Scientist: The target is a globin from Motilimonas.

Target, numbered along the chain shown: MMKNFDQIFNDSYERIIYRGDQGDAFFSLFYELFIASSPAVAEMFREIDLSKQKLMLQRSLYLAMDFASTRIETEAIKKYADVHGPSQLDVPANMYVLWLEALIKAVKSHDPRFNADIELAWKLVLSPLILYMSAHSS

Starting binder, a nanobody, also numbered sequentially: EVQLVESGGGLVQPGGSLRLSCAASDYSVSDYFNGWYRQAPGKGREFVAAIHSAGGTFYADSVKGRFTISRDNSKNTVYLQMNSLRAEDTAVYYCAALDSKGKARMYWGQGTQVTVSS

Predicted starting complex, target first:
Amino acid sequence: MMKNFDQIFNDSYERIIYRGDQGDAFFSLFYELFIASSPAVAEMFREIDLSKQKLMLQRSLYLAMDFASTRIETEAIKKYADVHGPSQLDVPANMYVLWLEALIKAVKSHDPRFNADIELAWKLVLSPLILYMSAHSS
Amino acid sequence: EVQLVESGGGLVQPGGSLRLSCAASDYSVSDYFNGWYRQAPGKGREFVAAIHSAGGTFYADSVKGRFTISRDNSKNTVYLQMNSLRAEDTAVYYCAALDSKGKARMYWGQGTQVTVSS
């Protein structure tokens, strides 16, 4: 029987959000783990208002889900890549690896049913956006 | 002003154990994300372990199963228990605290040397 990784991802995401805080603790932990993952990331986020960043993460996850499903290069995807690319923020490709690792650690911490299938589901949903972003990086 | 002071470093044989301490002042360790980092000679500073304000713990893959981060809120201290030490664990170990309430800011201790050698 084929596993439906989109459904596995959606169920995991809903369990994380239904913690009574609309995912705020999950988003906070993600940024703490990402910032802690290296001194270079810590310097990039020095004095950045994390409350705005948590909103941007939620939007990024919706963008990733849509791109994984449709594979359509929308204007929203292009703008997202442009902001992070060489002409603006110039995010290096290796930071997307740290970003994904921090996200998976946050999922493991917040999903009480976390297992290998859930880890794979999150990676499968996020990988198309991450590959797109890496291809548009320096 | 947030201050962090590491202690407990030293020279140890491979397979040995050390316990590092990070005494914190001007903040409560229970309110911050606290971590340990290390820097080997000629290399960049790398993440080792962290403990969330709610108590969850996180480890670099290279130390999982050998190192344990913990804290004692009554002593305002964070610990790193290092077991089964290897030569590649030789480094200066830094404790750090992340203030993530509002604007992100990382605070660092001065470091303590750990040397694993025969």

Colleague: The structures are modelled, and every effect on binding comes from a computed interface score, not from an experiment.

Scientist: The first trial makes two edits in CDR3, Leu98 to Ile and Gly102 to Asn. Leu98 packs on the target's Glu32 and Ile35, and Gly102 shares a backbone-to-backbone hydrogen bond with the target's Leu50. Claim: this variant and the starting design bind the target about equally. True or false?

Colleague: False; the variant is predicted to bind far worse. The model finds no reliable placement for it, so there are no new contacts to read. The edits came together, so neither can be singled out. The starting design remains the running best.

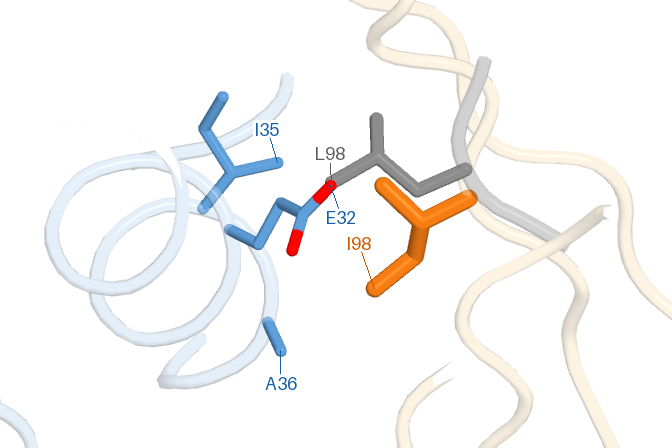
Close-up of the Leu98 to Ile edit, with the old side chain in gray, the new one in orange and the target's Glu32, Ile35 and Ala36 in blue. These views use one predicted model apiece and draw its polar contacts as dashes; some don't hold up in repeat predictions, and the text doesn't count them.

Scientist: The next trial is in CDR2, His52 to Tyr. His52 packs on the target's Leu29 and hydrogen-bonds to its Glu32. Label the edit as gain, loss or neutral with respect to predicted binding.

Colleague: Loss, and a large one. Again the model can't settle on a pose. Tyr is bulkier than His and may not fit here, but without a trustworthy structure that is only a guess. The running best keeps His52.

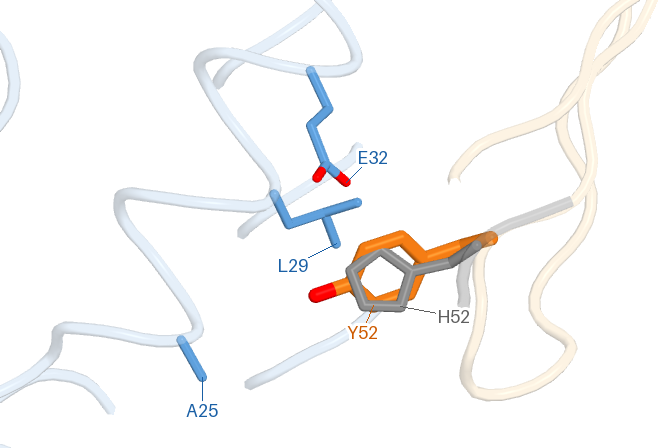
Close-up of the His52 to Tyr edit, with the target's Ala25, Leu29 and Glu32.

Scientist: Same position, same old contacts, but now His52 to Ile. I only have budget for variants predicted to improve binding. Does this one qualify?

Colleague: It doesn't; predicted binding goes down, though less drastically than with Tyr. Ile52 still packs on Leu29, but the hydrogen bond to Glu32 is gone. Elsewhere on the binder, Phe33 loses its contact with the target's Leu33, Phe47 with Ser37, and Phe58 with Ser109. The likely reason is that a purely greasy side chain offers the acidic Glu32 nothing polar. His52 stays.

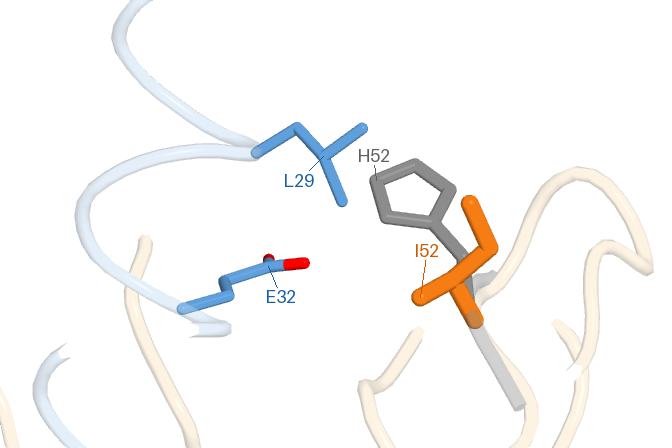
Close-up of the His52 to Ile edit, with the target's Leu29 and Glu32.

Scientist: Now Tyr59 to Ile, also in CDR2. Tyr59 makes only a marginal contact with the target's Lys105. Does the edit weaken predicted binding?

Colleague: No, predicted binding looks about the same. Ile59 has no lasting contact with the target, and Phe47 and Phe58 lose their touches on Ser37 and Ser109. Probably Tyr59 contributed too little for its loss to matter. With no improvement, the edit isn't carried forward.

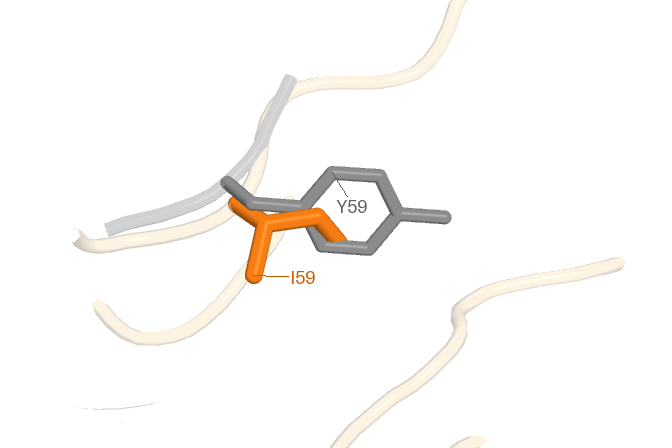
Close-up of the Tyr59 to Ile edit, where no target residue is close enough to be drawn.

Scientist: One position back in CDR2, Phe58 to Tyr. Phe58 packs on the target's Leu29, Leu33 and Ser109. Claim: the variant and the running best bind about equally. True or false?

Colleague: False; the variant is predicted to bind better. Tyr58 keeps Leu29 and Leu33 but drops Ser109, so the contacts don't explain the gain. Tyr keeps the aromatic ring and adds a polar group, which may suit a site where greasy and polar residues mix. Tyr58 joins the running best.

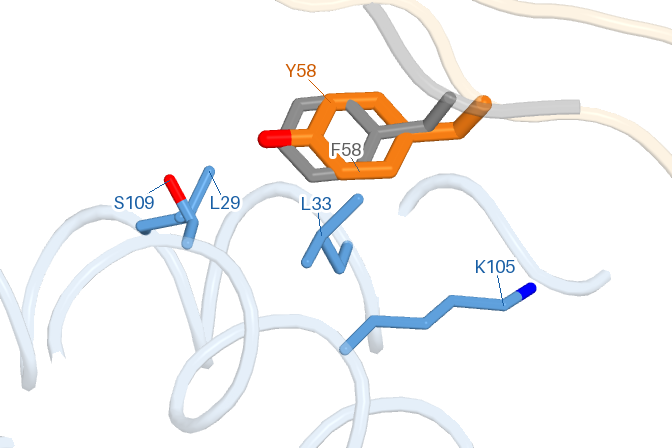
Close-up of the Phe58 to Tyr edit, with the target's Leu29, Leu33, Lys105 and Ser109.

Scientist: Back to CDR3 with Ala104 to Leu. Ala104 makes backbone-to-backbone hydrogen bonds with the target's Glu47 and Ile48, and its small side chain packs on Leu50. Gain, loss or neutral?

Colleague: Loss, by the prediction. Leu104 keeps those backbone bonds and packs on more of the target: Ile35, Phe45 and Leu50. But Gly102 loses its backbone bond with Leu50, and Lys103 loses its packing on Ile48. The larger side chain probably disturbs its neighbours in the loop. Ala104 stays.

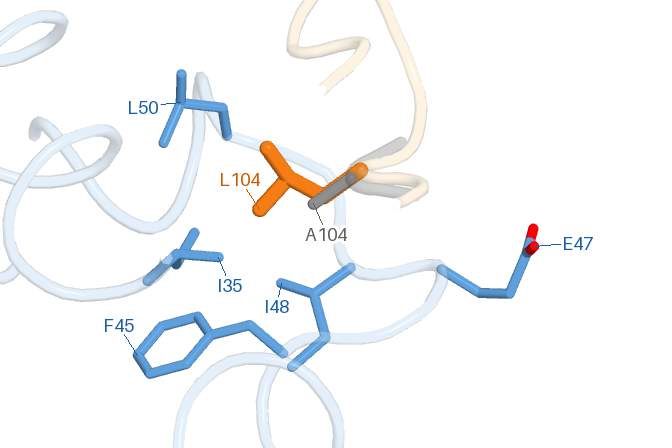
Close-up of the Ala104 to Leu edit, with the target's Ile35, Phe45, Glu47, Ile48 and Leu50.

Scientist: Two CDR3 edits together, Gly102 to Val and Arg105 to Glu. Gly102 has its backbone bond with Leu50, and Arg105 forms a salt bridge with the target's Glu47. Does this pair qualify for my improvers-only budget?

Colleague: It doesn't; predicted binding drops sharply, and no dependable pose emerges. Glu105 would put a negative charge where Arg105 had met the negative Glu47, so repulsion is a plausible contributor. The trial can't separate that from the effect of Val102. The running best is unchanged.

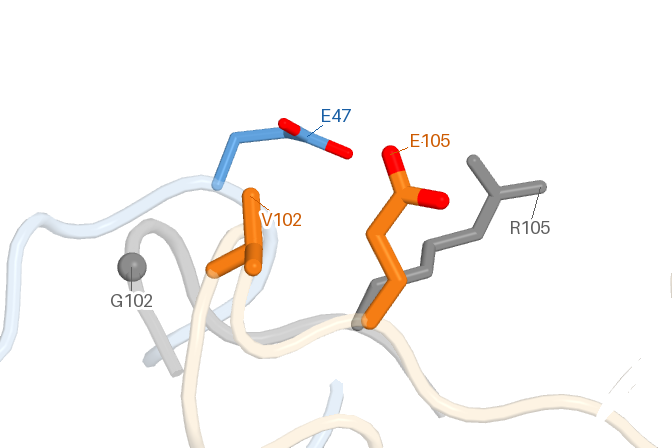
Close-up of the Gly102 to Val and Arg105 to Glu edits, laid onto the earlier design's pose, with the target's Glu47.

Scientist: Another CDR3 pair, Ala104 to Asn and Met106 to Asp. Ala104 has its backbone bonds with Glu47 and Ile48 and its packing on Leu50, while Met106 packs on the target's Ile35 and Ala42. Does the pair weaken predicted binding?

Colleague: Yes, it does, by a wide margin. The model has no firm pose to offer. Both edits bring polarity to a largely greasy patch, and Asp106 adds a charge, which probably hurts. How the blame divides is unknown. Both old residues stay.

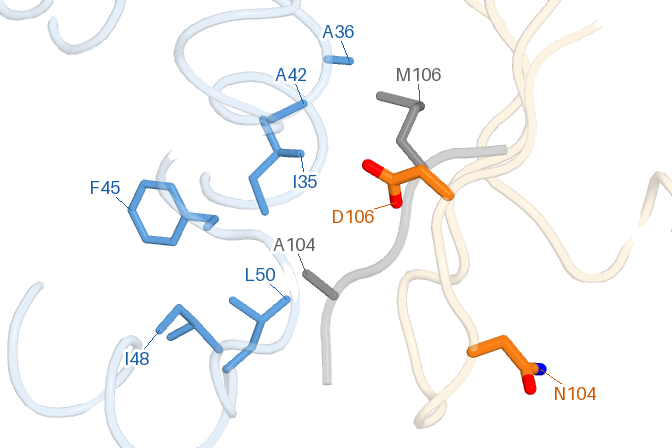
Close-up of the Ala104 to Asn and Met106 to Asp edits, laid onto the earlier design's pose, with the target's Ile35, Ala36, Ala42, Phe45, Ile48 and Leu50.

Scientist: Next, Lys103 to Phe in CDR3. Lys103 packs on the target's Glu47 and Ile48. Claim: the variant and the running best bind about equally. True or false?

Colleague: False; the variant is predicted to bind much worse. Phe103 still packs on Glu47 and Ile48 and even adds Asp49, so contact isn't what's missing. The likelier cost is the positive charge, lost beside two acidic residues. Lys103 stays.

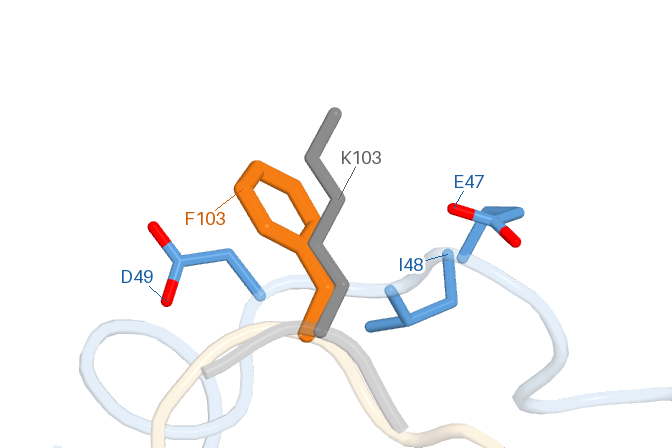
Close-up of the Lys103 to Phe edit, with the target's Glu47, Ile48 and Asp49.

Scientist: Now a CDR2 pair, His52 to Ala and Ser53 to Arg. His52 packs on Leu29 and hydrogen-bonds to Glu32; Ser53 has no lasting contact with the target. Gain, loss or neutral?

Colleague: Gain, by the prediction. Ala52 only grazes Leu29, but Arg53 forms a salt bridge with Glu32. That opposite-charge pairing probably makes up for the lost His52 bond, though neither edit is tested alone. The running best now carries Ala52 and Arg53 along with Tyr58.

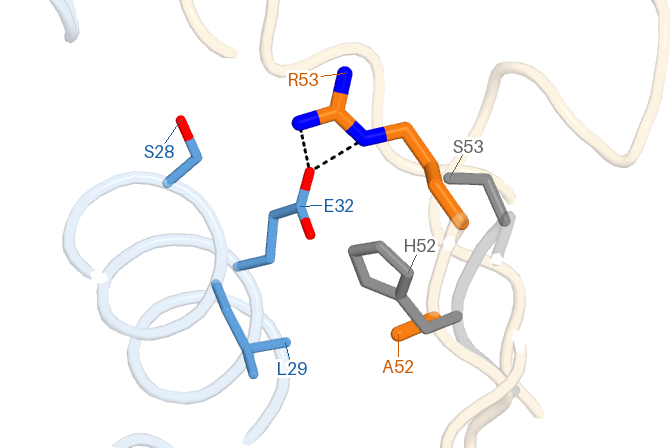
Close-up of the His52 to Ala and Ser53 to Arg edits, with the target's Ser28, Leu29 and Glu32.

Scientist: On that background, Ser100 to Gln together with Ala104 to Leu, both in CDR3. Ser100 hydrogen-bonds to Glu32 and packs on it; Ala104 has the same contacts as before. Does this one qualify as an improver?

Colleague: It doesn't; predicted binding falls steeply. Gln100 keeps both contacts with Glu32 and adds packing on Leu50. Leu104 again reaches Ile35, Phe45 and Leu50 while keeping its backbone bonds. Gly102 again loses its bond with Leu50, and Lys103 its packing on Ile48. Leu104 brought those same losses by itself, so it is a likely contributor, but Gln100's share is unknown. Neither edit is kept.

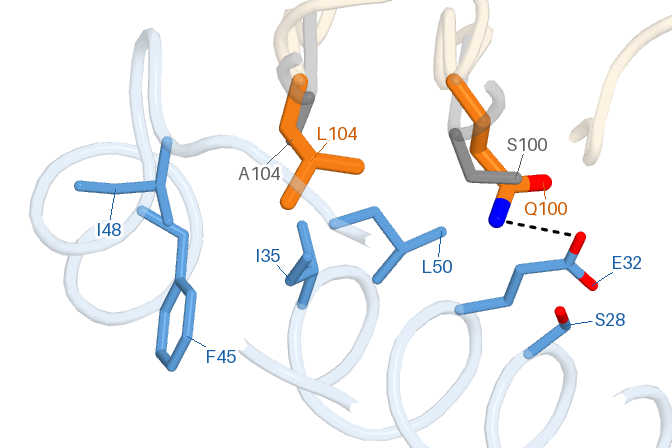
Close-up of the Ser100 to Gln and Ala104 to Leu edits, with the target's Ser28, Glu32, Ile35, Phe45, Ile48 and Leu50.

Scientist: Leu98 again, this time to Phe and on its own. Leu98 packs on Glu32 and Ile35. Does the edit weaken predicted binding?

Colleague: Yes, it does, and severely. Phe98 keeps both contacts and adds Leu50, while Tyr58 loses its packing on the target's Lys105. The larger ring is probably too big for this spot, despite touching more. Leu98 stays.

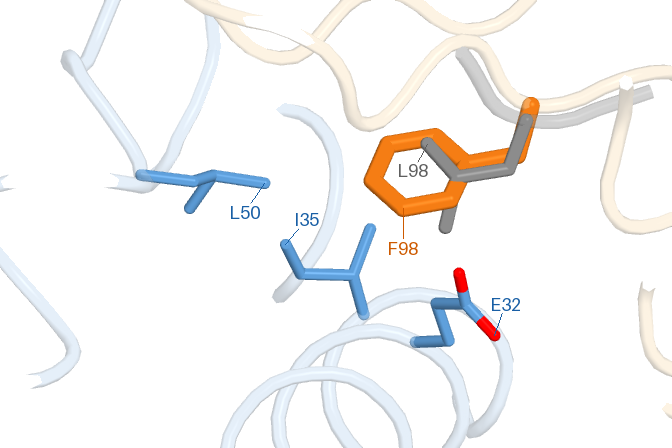
Close-up of the Leu98 to Phe edit, with the target's Glu32, Ile35 and Leu50.

Scientist: Over to CDR1, with Phe33 to Leu. Phe33 packs on the target's Glu32, Leu33 and Ala36. Claim: the variant and the running best bind about equally. True or false?

Colleague: False; the variant is predicted to bind better. Leu33 of the binder keeps Glu32 and Ala36 but gives up the target's own Leu33. Arg53 now also packs on Glu32 and gains a hydrogen bond to it from its backbone, and Ala104 picks up Phe45. In exchange, Ser100 loses both its contacts with Glu32. Perhaps the smaller side chain leaves Arg53 more room at Glu32. The binder's Leu33 joins the running best.

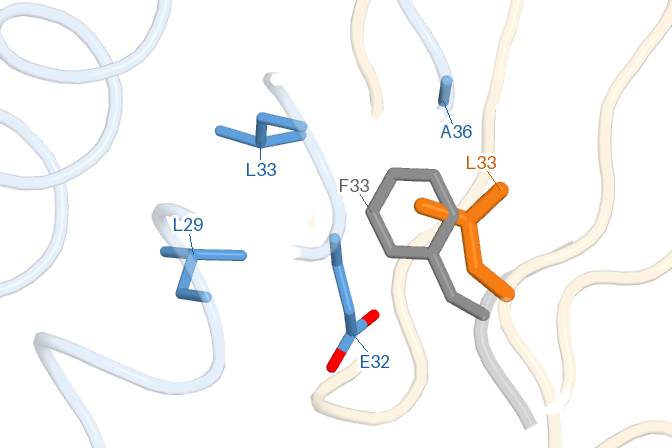
Close-up of the Phe33 to Leu edit, with the target's Leu29, Glu32, Leu33 and Ala36.

Scientist: Gly102 to His in CDR3, as a lone edit. Gly102 has its backbone bond with Leu50. Gain, loss or neutral?

Colleague: Neutral, by the prediction. His102 keeps the bond with Leu50. That bond belongs to the backbone, which probably explains why this new side chain changes little. The running best keeps Gly102.

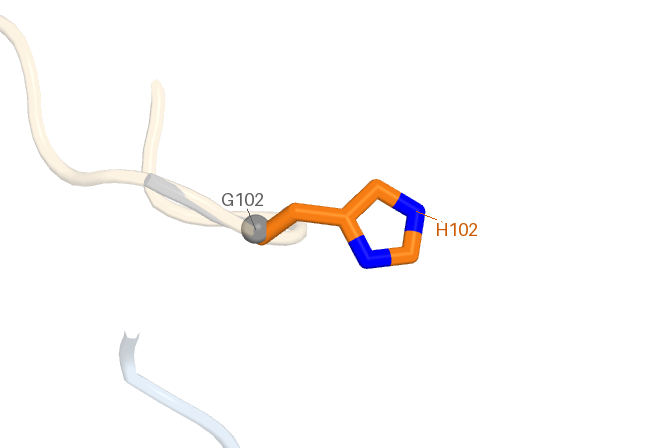
Close-up of the Gly102 to His edit, where no target residue is close enough to be drawn.

Scientist: Arg105 to Lys, also alone. Arg105 has its salt bridge with Glu47 but also sits near the target's Arg46, a like charge. Does it qualify for the budget?

Colleague: It doesn't; predicted binding is flat. Lys105 makes no lasting contact. Losing the salt bridge may be offset by easing the repulsion from Arg46. Arg105 stays.

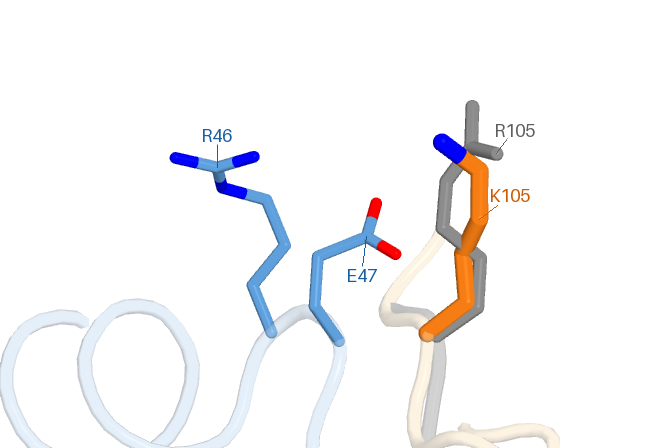
Close-up of the Arg105 to Lys edit, with the target's Arg46 and Glu47.

Scientist: Tyr58 to Arg, in CDR2. Tyr58 packs on the target's Leu33 and Lys105. Does the edit weaken predicted binding?

Colleague: Yes, it does, by a large margin, and the model loses any clear pose. Arg58 would bring a positive charge towards Lys105, so repulsion is a reasonable suspect. Tyr58 stays.

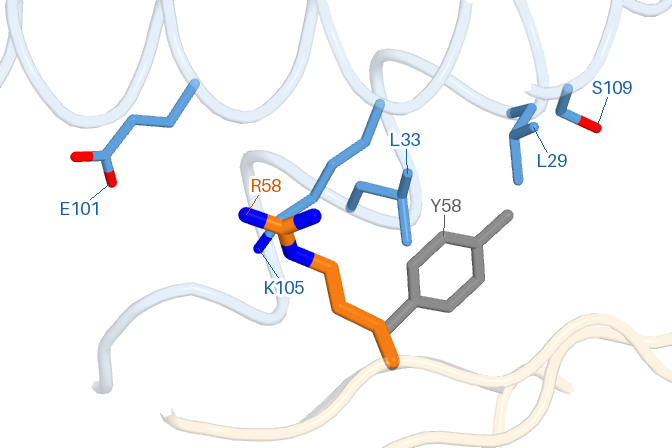
Close-up of the Tyr58 to Arg edit, laid onto the earlier design's pose, with the target's Leu29, Leu33, Glu101, Lys105 and Ser109.

Scientist: Which design stands as the overall best?

Colleague: The one with Phe33 to Leu, His52 to Ala, Ser53 to Arg and Phe58 to Tyr. It is predicted to bind far better than the starting design, with a confidently modelled interface.

Overall best design: EVQLVESGGGLVQPGGSLRLSCAASDYSVSDYLNGWYRQAPGKGREFVAAIARAGGTYYADSVKGRFTISRDNSKNTVYLQMNSLRAEDTAVYYCAALDSKGKARMYWGQGTQVTVSS

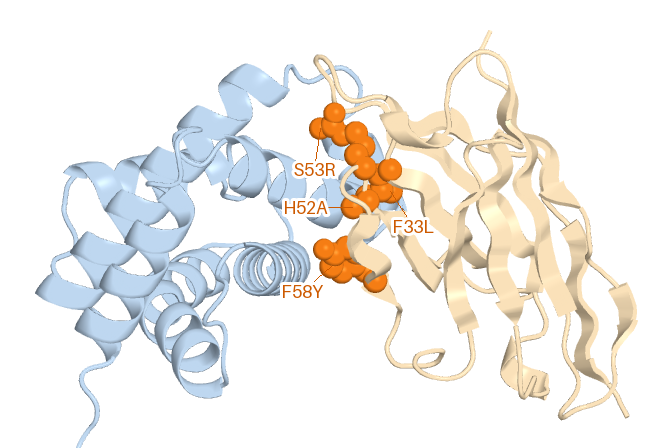
The whole final complex, with the target in pale blue, the binder in pale orange and the side chains that differ from the start as orange spheres.

Scientist: So what does this target want from a binder?

Colleague: At Glu32, the predictions favor a positive charge from CDR2: Arg53, tested only alongside Ala52. Beside it, they favor Leu over Phe at position 33. Position 58 wants an aromatic, with Tyr ahead of Phe and Arg strongly disfavored.

Scientist: And CDR3?

Colleague: It should lie against the target's 45 to 50 stretch with its backbone bonds intact. Keep Leu at 98, since Phe is much worse and Ile failed alongside Asn102. Keep 104 small, because Leu costs binding even as it adds contacts. Keep Lys at 103, near the acidic Glu47 and Asp49. Met106 offers greasy packing, and Asp there failed only in a pair.

Scientist: Where is there freedom?

Colleague: Position 59 accepts Ile, 102 accepts His, and 105 accepts Lys. Val or Asn at 102 and Glu at 105 appear only in failed pairs, so they are doubtful rather than excluded. Above all, avoid judging an edit by contact count: Phe98, Phe103 and Leu104 all touch more of the target, yet are predicted to bind worse.